Sequence changes in an antibody Fv against an ABM domain-containing protein

The target is an ABM domain-containing protein from Pseudomonadota.

Target sequence: MIHEIAQITIKPGMEAQFEAGVAQAKPLFLRARGCHGLNLQRSIEEPSRYTLVVAWETVEDHMVHFRESDDFQTWRKLVGDCFVAPPQVHHVNTVI

Starting Fv, with heavy and light chains each numbered sequentially: VH: QVQLQESGPGLVKPSETLSLTCTVSGGFISNQMWSWIRQPPGKGLEWIGYIFLGGITRYNPSLKSRVTISVDTSKKQFSLKLSSVTAADTAVYYCARLQFGLFDDAFDIWGQGTMVTVSS VL: QSALTQPASVSGSPGQSITISCTGTSSNIGGYGAVSWYQQHPGKAPKFMIYDVSRRASGVSNRFSGSKSGNTASLTISGLQAEDEADYYCSSSDSKRIFAFGGGTKLTVL

In silico complex, binder last:
Amino acid sequence: MIHEIAQITIKPGMEAQFEAGVAQAKPLFLRARGCHGLNLQRSIEEPSRYTLVVAWETVEDHMVHFRESDDFQTWRKLVGDCFVAPPQVHHVNTVI
Amino acid sequence: QVQLQESGPGLVKPSETLSLTCTVSGGFISNQMWSWIRQPPGKGLEWIGYIFLGGITRYNPSLKSRVTISVDTSKKQFSLKLSSVTAADTAVYYCARLQFGLFDDAFDIWGQGTMVTVSS
Amino acid sequence: QSALTQPASVSGSPGQSITISCTGTSSNIGGYGAVSWYQQHPGKAPKFMIYDVSRRASGVSNRFSGSKSGNTASLTISGLQAEDEADYYCSSSDSKRIFAFGGGTKLTVL
């Protein structure tokens, strides 16, 4: 079990649209091979900044199986216009 | 600022292996997608392949049987090996970074390029 | 897979607008394939200009704009300047992450 961490900055005023887009995309993630959950966290200190956390069995489930799916294209369409800049994405293991 | 620098022999004999290295400075090599692209003299750009850390690779089908791309994280380098070269492999070779994440279809940072000539 | 099709050359006068086309297939540009554009001056590396069809790279003038319709992407340069004289390349990928470049277009500013 690994986690995808996406650090996201949203265009001011598009926060509600972005949150709605992620909510619509949640089923696309949950049906994806190897996905075990998704949550979206909003920064308290910087309200236009978000962290998207996705649990995957493997990095390949994210970067190959999901990335190469039609659902990924739907996901990009739902939220892509909300970003100030490309999100910063990395993968982590839970160690504690 | 992330910068990329190609290095390697400028002359390679036919049937041998072309070997190039790209050194990454000003950033992390992990969590990025690293690509090689070439340009024969007076011609257009040709994508060779990319690597994501952990061994996920994609190669141009026309070159796939001859190409290996690898990463050395301790040296902050990624490399290209192209086997069984001919005169048709003479080109300027660029290393480049693919944007990572949702917009990973574009090469946002390029090296200066290095000329490789395949000749006896 | 196959190279994307671009005109070999286009020309324009200072202050005019010009458009460079890039034609692919339904499996790349016409489908989900994002389109990017690169500017290359003689003897230099390509410069990142446009990604995801219409998004400008950081520091790129708003004189540069991108669009697509069907299997054809377009780069439009408004207010043409002498320094815009360069080769321009489009790129796209298919759903299997195989990238292709266009053949390049030489822009001449007259």

All structures and effects described here are predictions, and none comes from a binding measurement.

The first design, heavy R58K + heavy F103Q + light Y32G, is predicted to destabilize the complex. Heavy Lys58 keeps the salt bridge to target Glu68. Heavy Phe103 lies against target Gly80, Phe83 and Pro86, whereas glutamine reaches only Phe83. Light Gly32 exchanges the tyrosine's contact with target Gln73 for a backbone hydrogen bond to target Arg76. Lost aromatic packing is a plausible cause, and the starting Fv remains the parent.

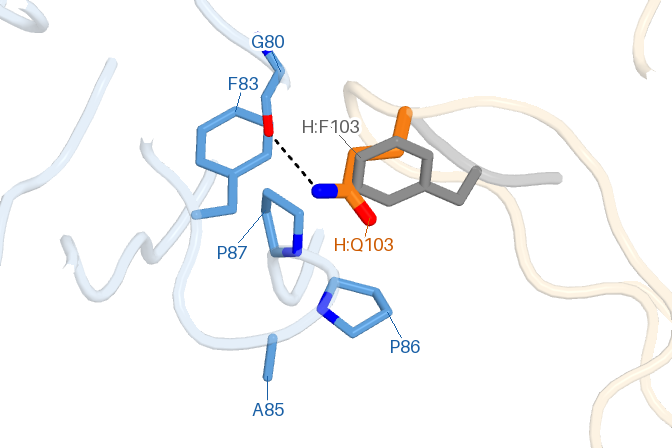
Heavy F103Q near target Gly80, Phe83 and Pro86, with the old side chain in gray, the new one in orange and target residues in blue. Each close-up shows one of several predicted models, with close polar atoms joined by dashes; the discussion ignores those that don't recur across predictions.

Light R97G is predicted to be severely damaging. Light Arg97 rests against target Arg67 and Glu68, despite sharing the charge of the former. With glycine, the complex cannot be modelled reliably, which suggests that the side chain supplies needed packing or that glycine loosens CDR-L3.

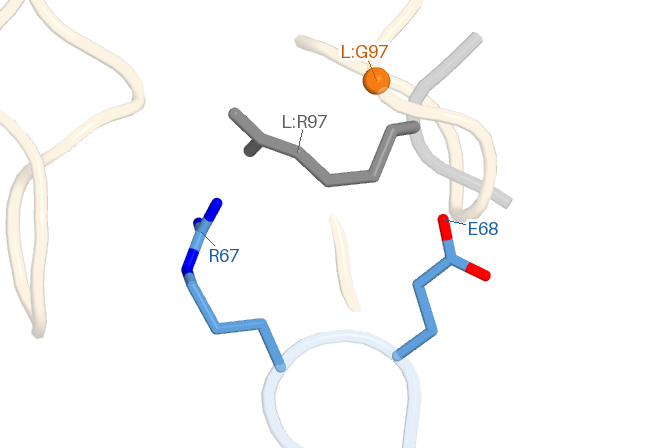
Light R97G beside target Arg67 and Glu68.

With heavy G55R, computed binding goes up. The glycine in CDR-H2 makes no consistent contact, but arginine forms a salt bridge with target Glu60, and heavy Leu53 now meets target Val59. The new charge pair is the likely source of the gain. This design becomes the parent.

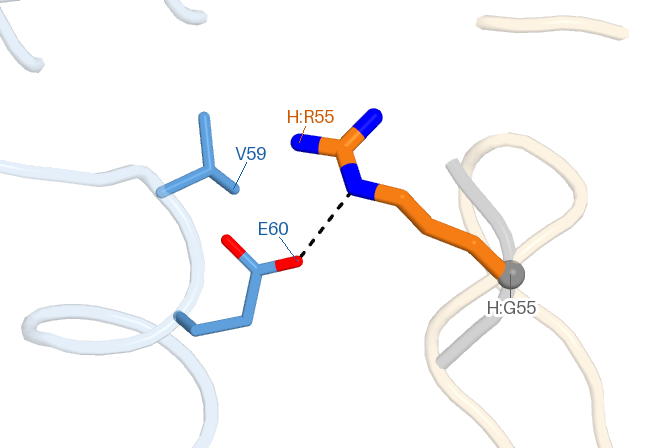
Heavy G55R with target Val59 and Glu60.

Computed binding goes down with heavy R55K + light K96D. Lysine still pairs with target Glu60, while light position 96 loses its marginal contact with target Glu68. Lysine may be a poorer partner than arginine, or the new aspartate may be repelled by that glutamate; the design does not separate the two.

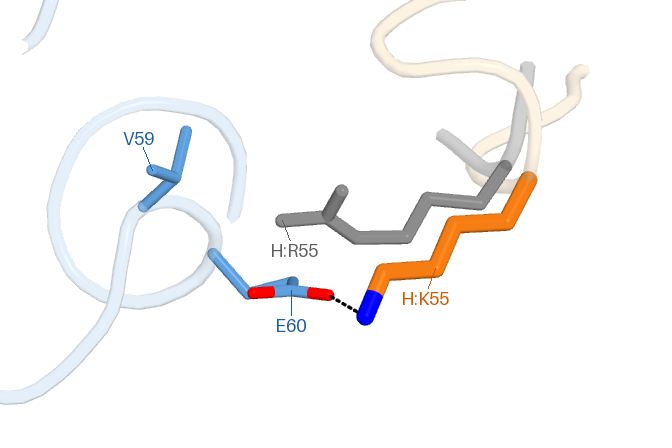
Heavy R55K with target Val59 and Glu60.

Heavy F103L + light Y32V + light K96N is predicted to be tolerated, without a gain. Heavy Leu103 keeps target Phe83 and Pro86 and exchanges Pro87 for Gly80 and Ala85. Light Val32 retains target Gln73 and adds a backbone hydrogen bond to Arg76, while light Asn96 still only grazes target Glu68. Smaller hydrophobic residues appear able to stand in for the rings, but the parent is kept.

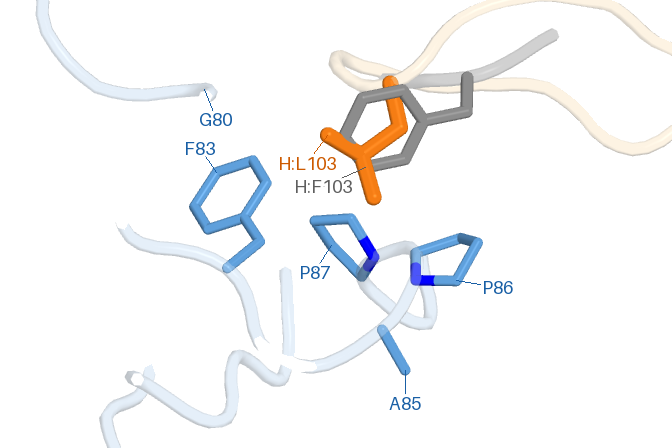
Heavy F103L among target Gly80, Phe83, Ala85, Pro86 and Pro87.

Light S95Y + light R97E is predicted to destabilize the complex. Light Tyr95, like the serine, makes only glancing contact. Light Glu97 turns the like-charge approach to target Arg67 into a salt bridge, but gives up the arginine's packing. Heavy Leu102 also loses its packing against target Phe72 and Arg76 as CDR-H3 contacts shift. Better charge matching apparently does not cover these costs.

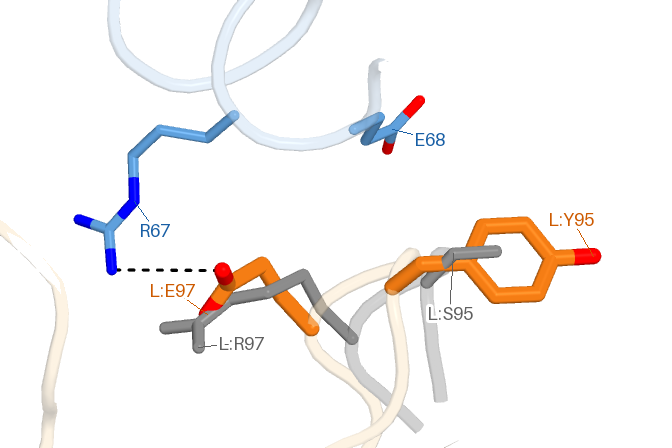
Light R97E and light S95Y near target Arg67 and Glu68.

Computed binding is essentially unchanged by heavy M33L + F52Y + F103G, and the parent stays. Heavy position 33 still skims target Met63, and heavy Tyr52 adds a hydrogen bond to target His91. Heavy Gly103 gives up the ring's contacts with target Phe83, Pro86 and Pro87, and its backbone hydrogen-bonds to target Arg76. The new polar contacts may offset the lost packing.

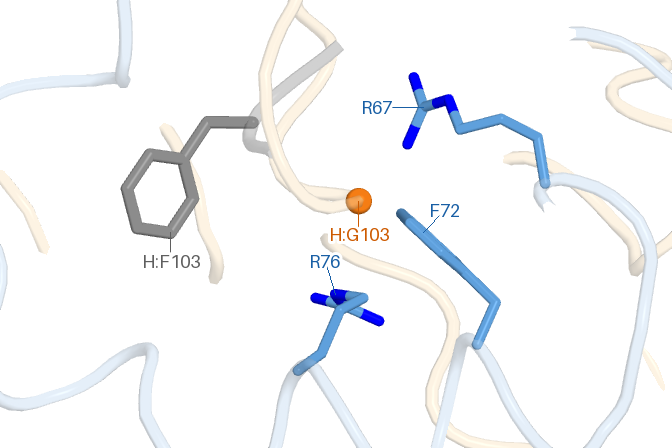
Heavy F103G near target Arg67, Phe72 and Arg76, with the parent laid onto the new pose.

Heavy F103V + light K96N is predicted to be damaging. Valine keeps target Phe83 but leaves Pro86 and Pro87 for Trp75 and Arg76, and light Asn96 remains peripheral. Heavy Leu102 shifts from target Phe72 and Arg76 toward Ile8, and heavy Asp104 loses its salt bridge to target Arg67. The branched valine may be displacing its neighbor at position 102.

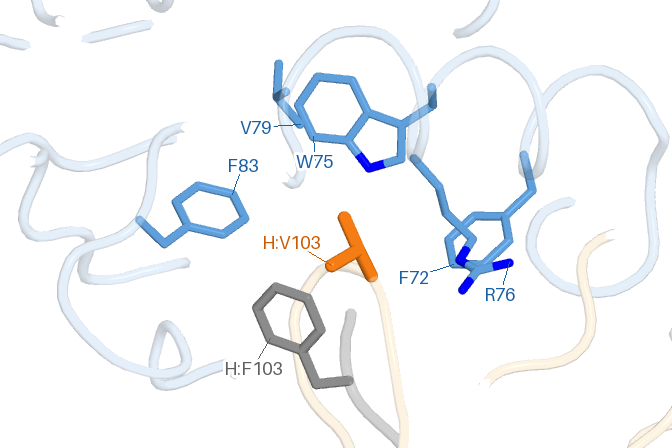
Heavy F103V near target Trp75, Arg76 and Phe83, with the parent laid onto the new pose.

With heavy R55E + light N28D, computed binding goes down sharply. Heavy Glu55 loses the salt bridge to target Glu60 and finds no other partner. Light position 28 has no lasting contact before or after. Charge reversal near an acidic residue is the more evident explanation, although an indirect effect through CDR-L1 is possible.

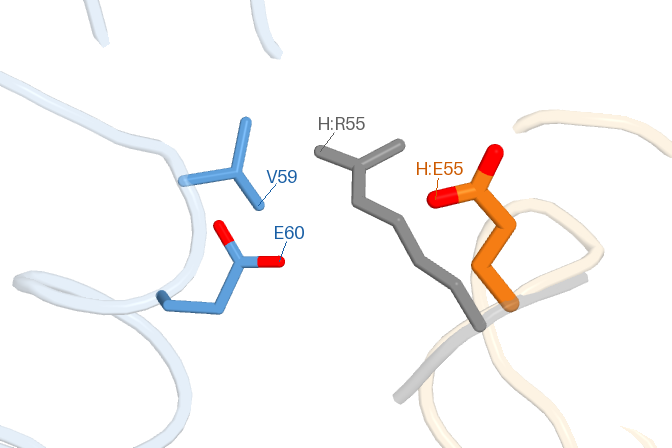
Heavy R55E with target Val59 and Glu60.

Heavy F52Y + L102I is predicted to stabilize the complex. Tyrosine preserves the ring's contacts with target Met63 and His91 and adds a hydrogen bond to the histidine. Heavy Ile102 exchanges target Phe72 for Trp75, keeping Phe83 as well as the packing and backbone hydrogen bond with Arg76. Either the added hydroxyl or the altered hydrophobic shape could be responsible, and both changes are carried forward.

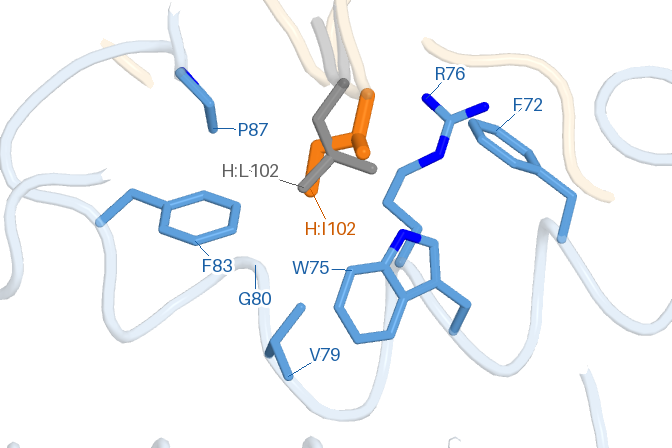
Heavy L102I among target Phe72, Trp75, Arg76 and Phe83.

Heavy F103S + light G31L is predicted to be advantageous. Serine keeps only target Phe83 from the ring's broad packing, but gains a backbone hydrogen bond to target Arg76. Light Leu31 reaches target Gln73 where glycine had no regular contact, and light Tyr32 moves from that glutamine to target Arg76. Heavy Asp104 leaves target Arg67 for Pro86. The small serine may make room for CDR-L1 to approach the helix. Both changes enter the parent.

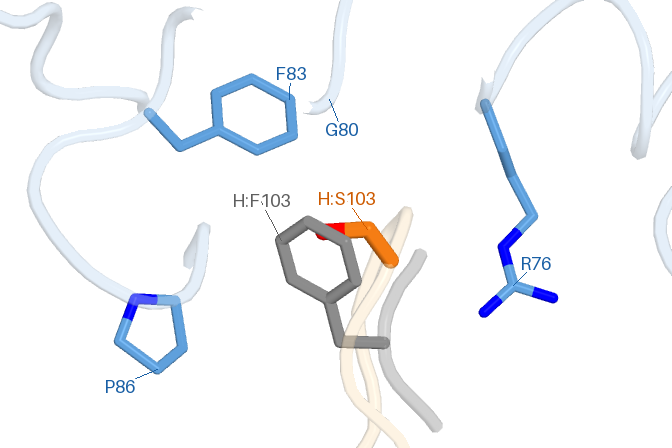
Heavy F103S with target Arg76, Gly80, Phe83 and Pro86.

Heavy Y52N + R55Y + I56V is predicted to destabilize the complex greatly. In the parent, heavy Tyr52 engages target Met63 and His91, heavy Arg55 pairs with target Glu60, and heavy Ile56 covers target Glu60 and Val64. The design yields no dependable binding geometry, so its contacts are unknown. Removing the ring at 52, the charge at 55 and some bulk at 56 probably undermines CDR-H2 as a whole.

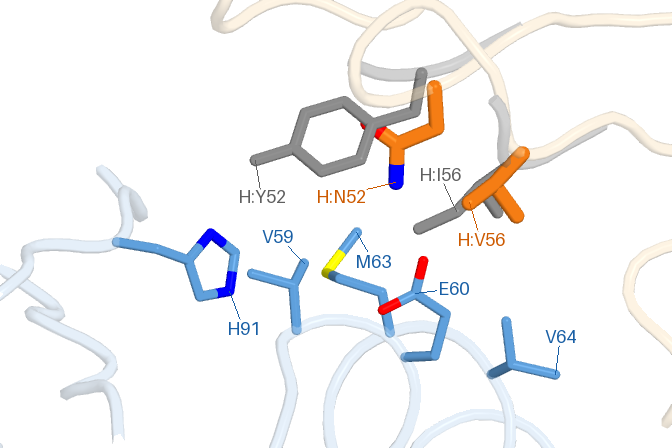
Heavy Y52N and I56V, laid onto the parent's pose, near target Glu60, Met63, Val64 and His91.

Heavy I102N alone sends computed binding far down. Asparagine still contacts target Trp75, Arg76 and Phe83, and even hydrogen-bonds to the tryptophan, but it loses target Pro87. Light Leu31 also releases target Gln73, and light Tyr32 releases target Gly80. The likely cost is burial of a polar amide in a largely hydrophobic pocket, which the new hydrogen bond does not repay.

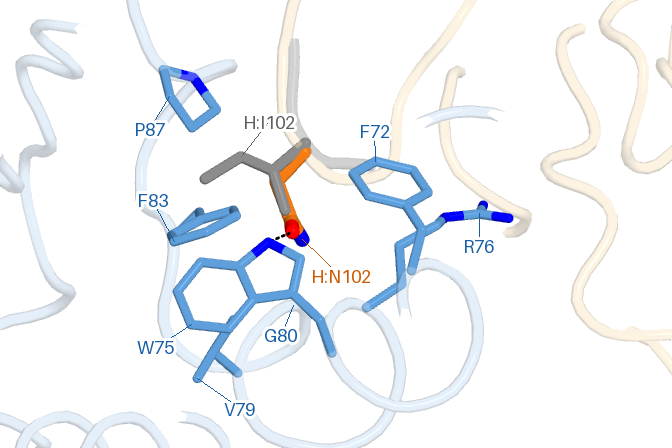
Heavy I102N among target Trp75, Arg76, Phe83 and Pro87.

Computed binding goes up with heavy M33L + F100D + D104S. Heavy Leu33 loses a faint contact with target Met63. Heavy Asp100 only brushes the surface where phenylalanine lay against target Met63 and Val89, and heavy Ser104 exchanges target Pro86 for a slight touch on Arg76. Light Arg97 is no longer close to target Arg76, which may ease repulsion, but the contacts do not otherwise explain the gain. All three changes are carried forward.

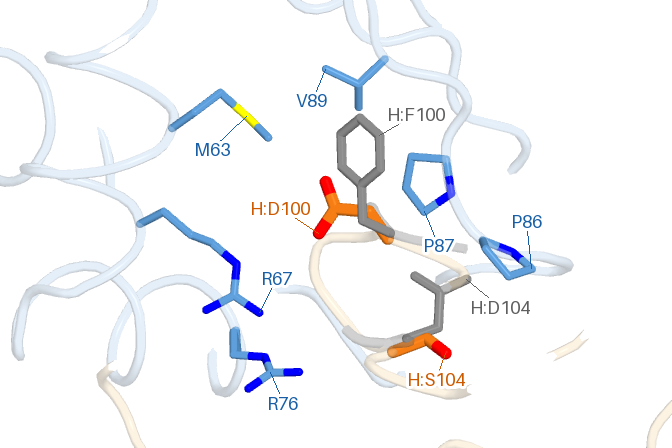
Heavy F100D and D104S near target Met63, Arg67, Arg76, Pro86 and Val89.

Heavy D100W + I102F is predicted to be damaging. Tryptophan restores packing against target Met63 and Val89. Heavy Phe102 adds target Val79 to the isoleucine's contacts but lacks the backbone hydrogen bond to target Arg76, and heavy Gln99 loses target Pro86. The larger rings touch more of the target, yet may crowd CDR-H3.

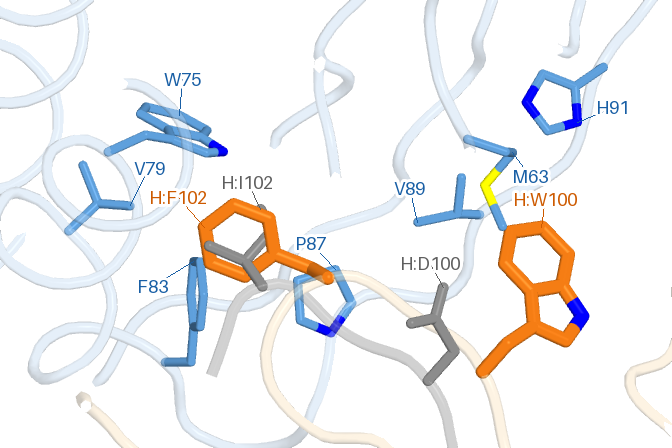
Heavy I102F and D100W with target Met63, Trp75, Val79, Phe83 and Val89.

Heavy R55E + I102F is predicted to destabilize the complex. Heavy Glu55 faces target Glu60 with a like charge in place of the salt bridge. Heavy Phe102 extends to target Val79 and Gly80 and this time keeps its backbone hydrogen bond, while heavy Tyr52 loses target His91 and heavy Gln99 again loses target Pro86. Repulsion and excess bulk may both contribute, and the parent is retained.

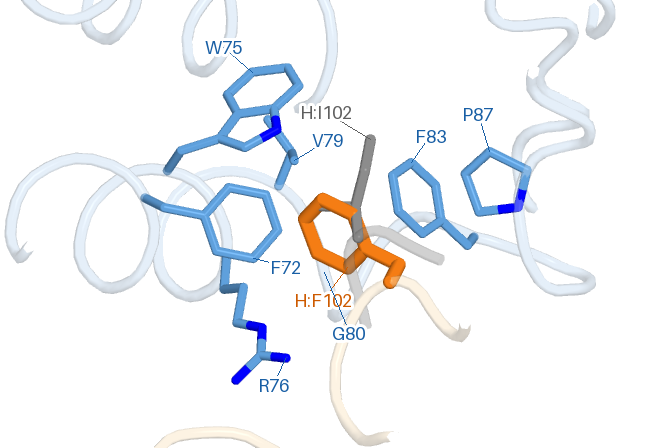
Heavy I102F among target Trp75, Arg76, Val79, Gly80 and Phe83.

The best design overall carries heavy M33L + F52Y + G55R + F100D + L102I + F103S + D104S together with light G31L. It is predicted to bind far better than the starting Fv, and its interface is modelled with confidence.

Final Fv: VH: QVQLQESGPGLVKPSETLSLTCTVSGGFISNQLWSWIRQPPGKGLEWIGYIYLGRITRYNPSLKSRVTISVDTSKKQFSLKLSSVTAADTAVYYCARLQDGISSDAFDIWGQGTMVTVSS VL: QSALTQPASVSGSPGQSITISCTGTSSNIGLYGAVSWYQQHPGKAPKFMIYDVSRRASGVSNRFSGSKSGNTASLTISGLQAEDEADYYCSSSDSKRIFAFGGGTKLTVL

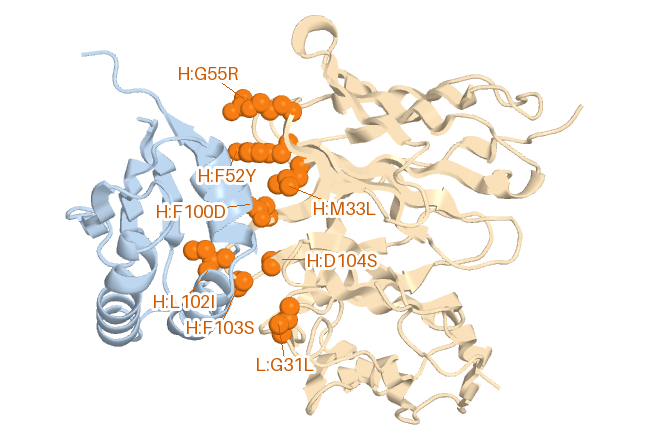
The final complex, with the target in pale blue, the binder in pale orange and side chains that differ from the start as orange spheres.

The predictions favor a binder anchored by both CDR-H2 and CDR-H3. The clearest preferences, each supported by a single change, are arginine at heavy 55 opposite target Glu60, a hydrophobic residue such as isoleucine at heavy 102 against target Trp75, Arg76, Phe83 and Pro87, and retention of light Arg97 against target Arg67. Around these, heavy Tyr52 supplies a ring and a hydrogen bond at target His91, heavy Ile56 covers target Val64, and heavy Arg58 and Asp105 pair with target Glu68 and Arg67, respectively. Light Leu31 and Tyr32 follow the target helix from Gln73 to Asp81. Small polar residues at heavy 100, 103 and 104 are favored in the combinations tested, so aromatic packing there appears dispensable. The predictions argue against an acidic residue at heavy 55, a polar or bulky aromatic residue at heavy 102, glycine or glutamate at light 97, and stripping several CDR-H2 contacts at once.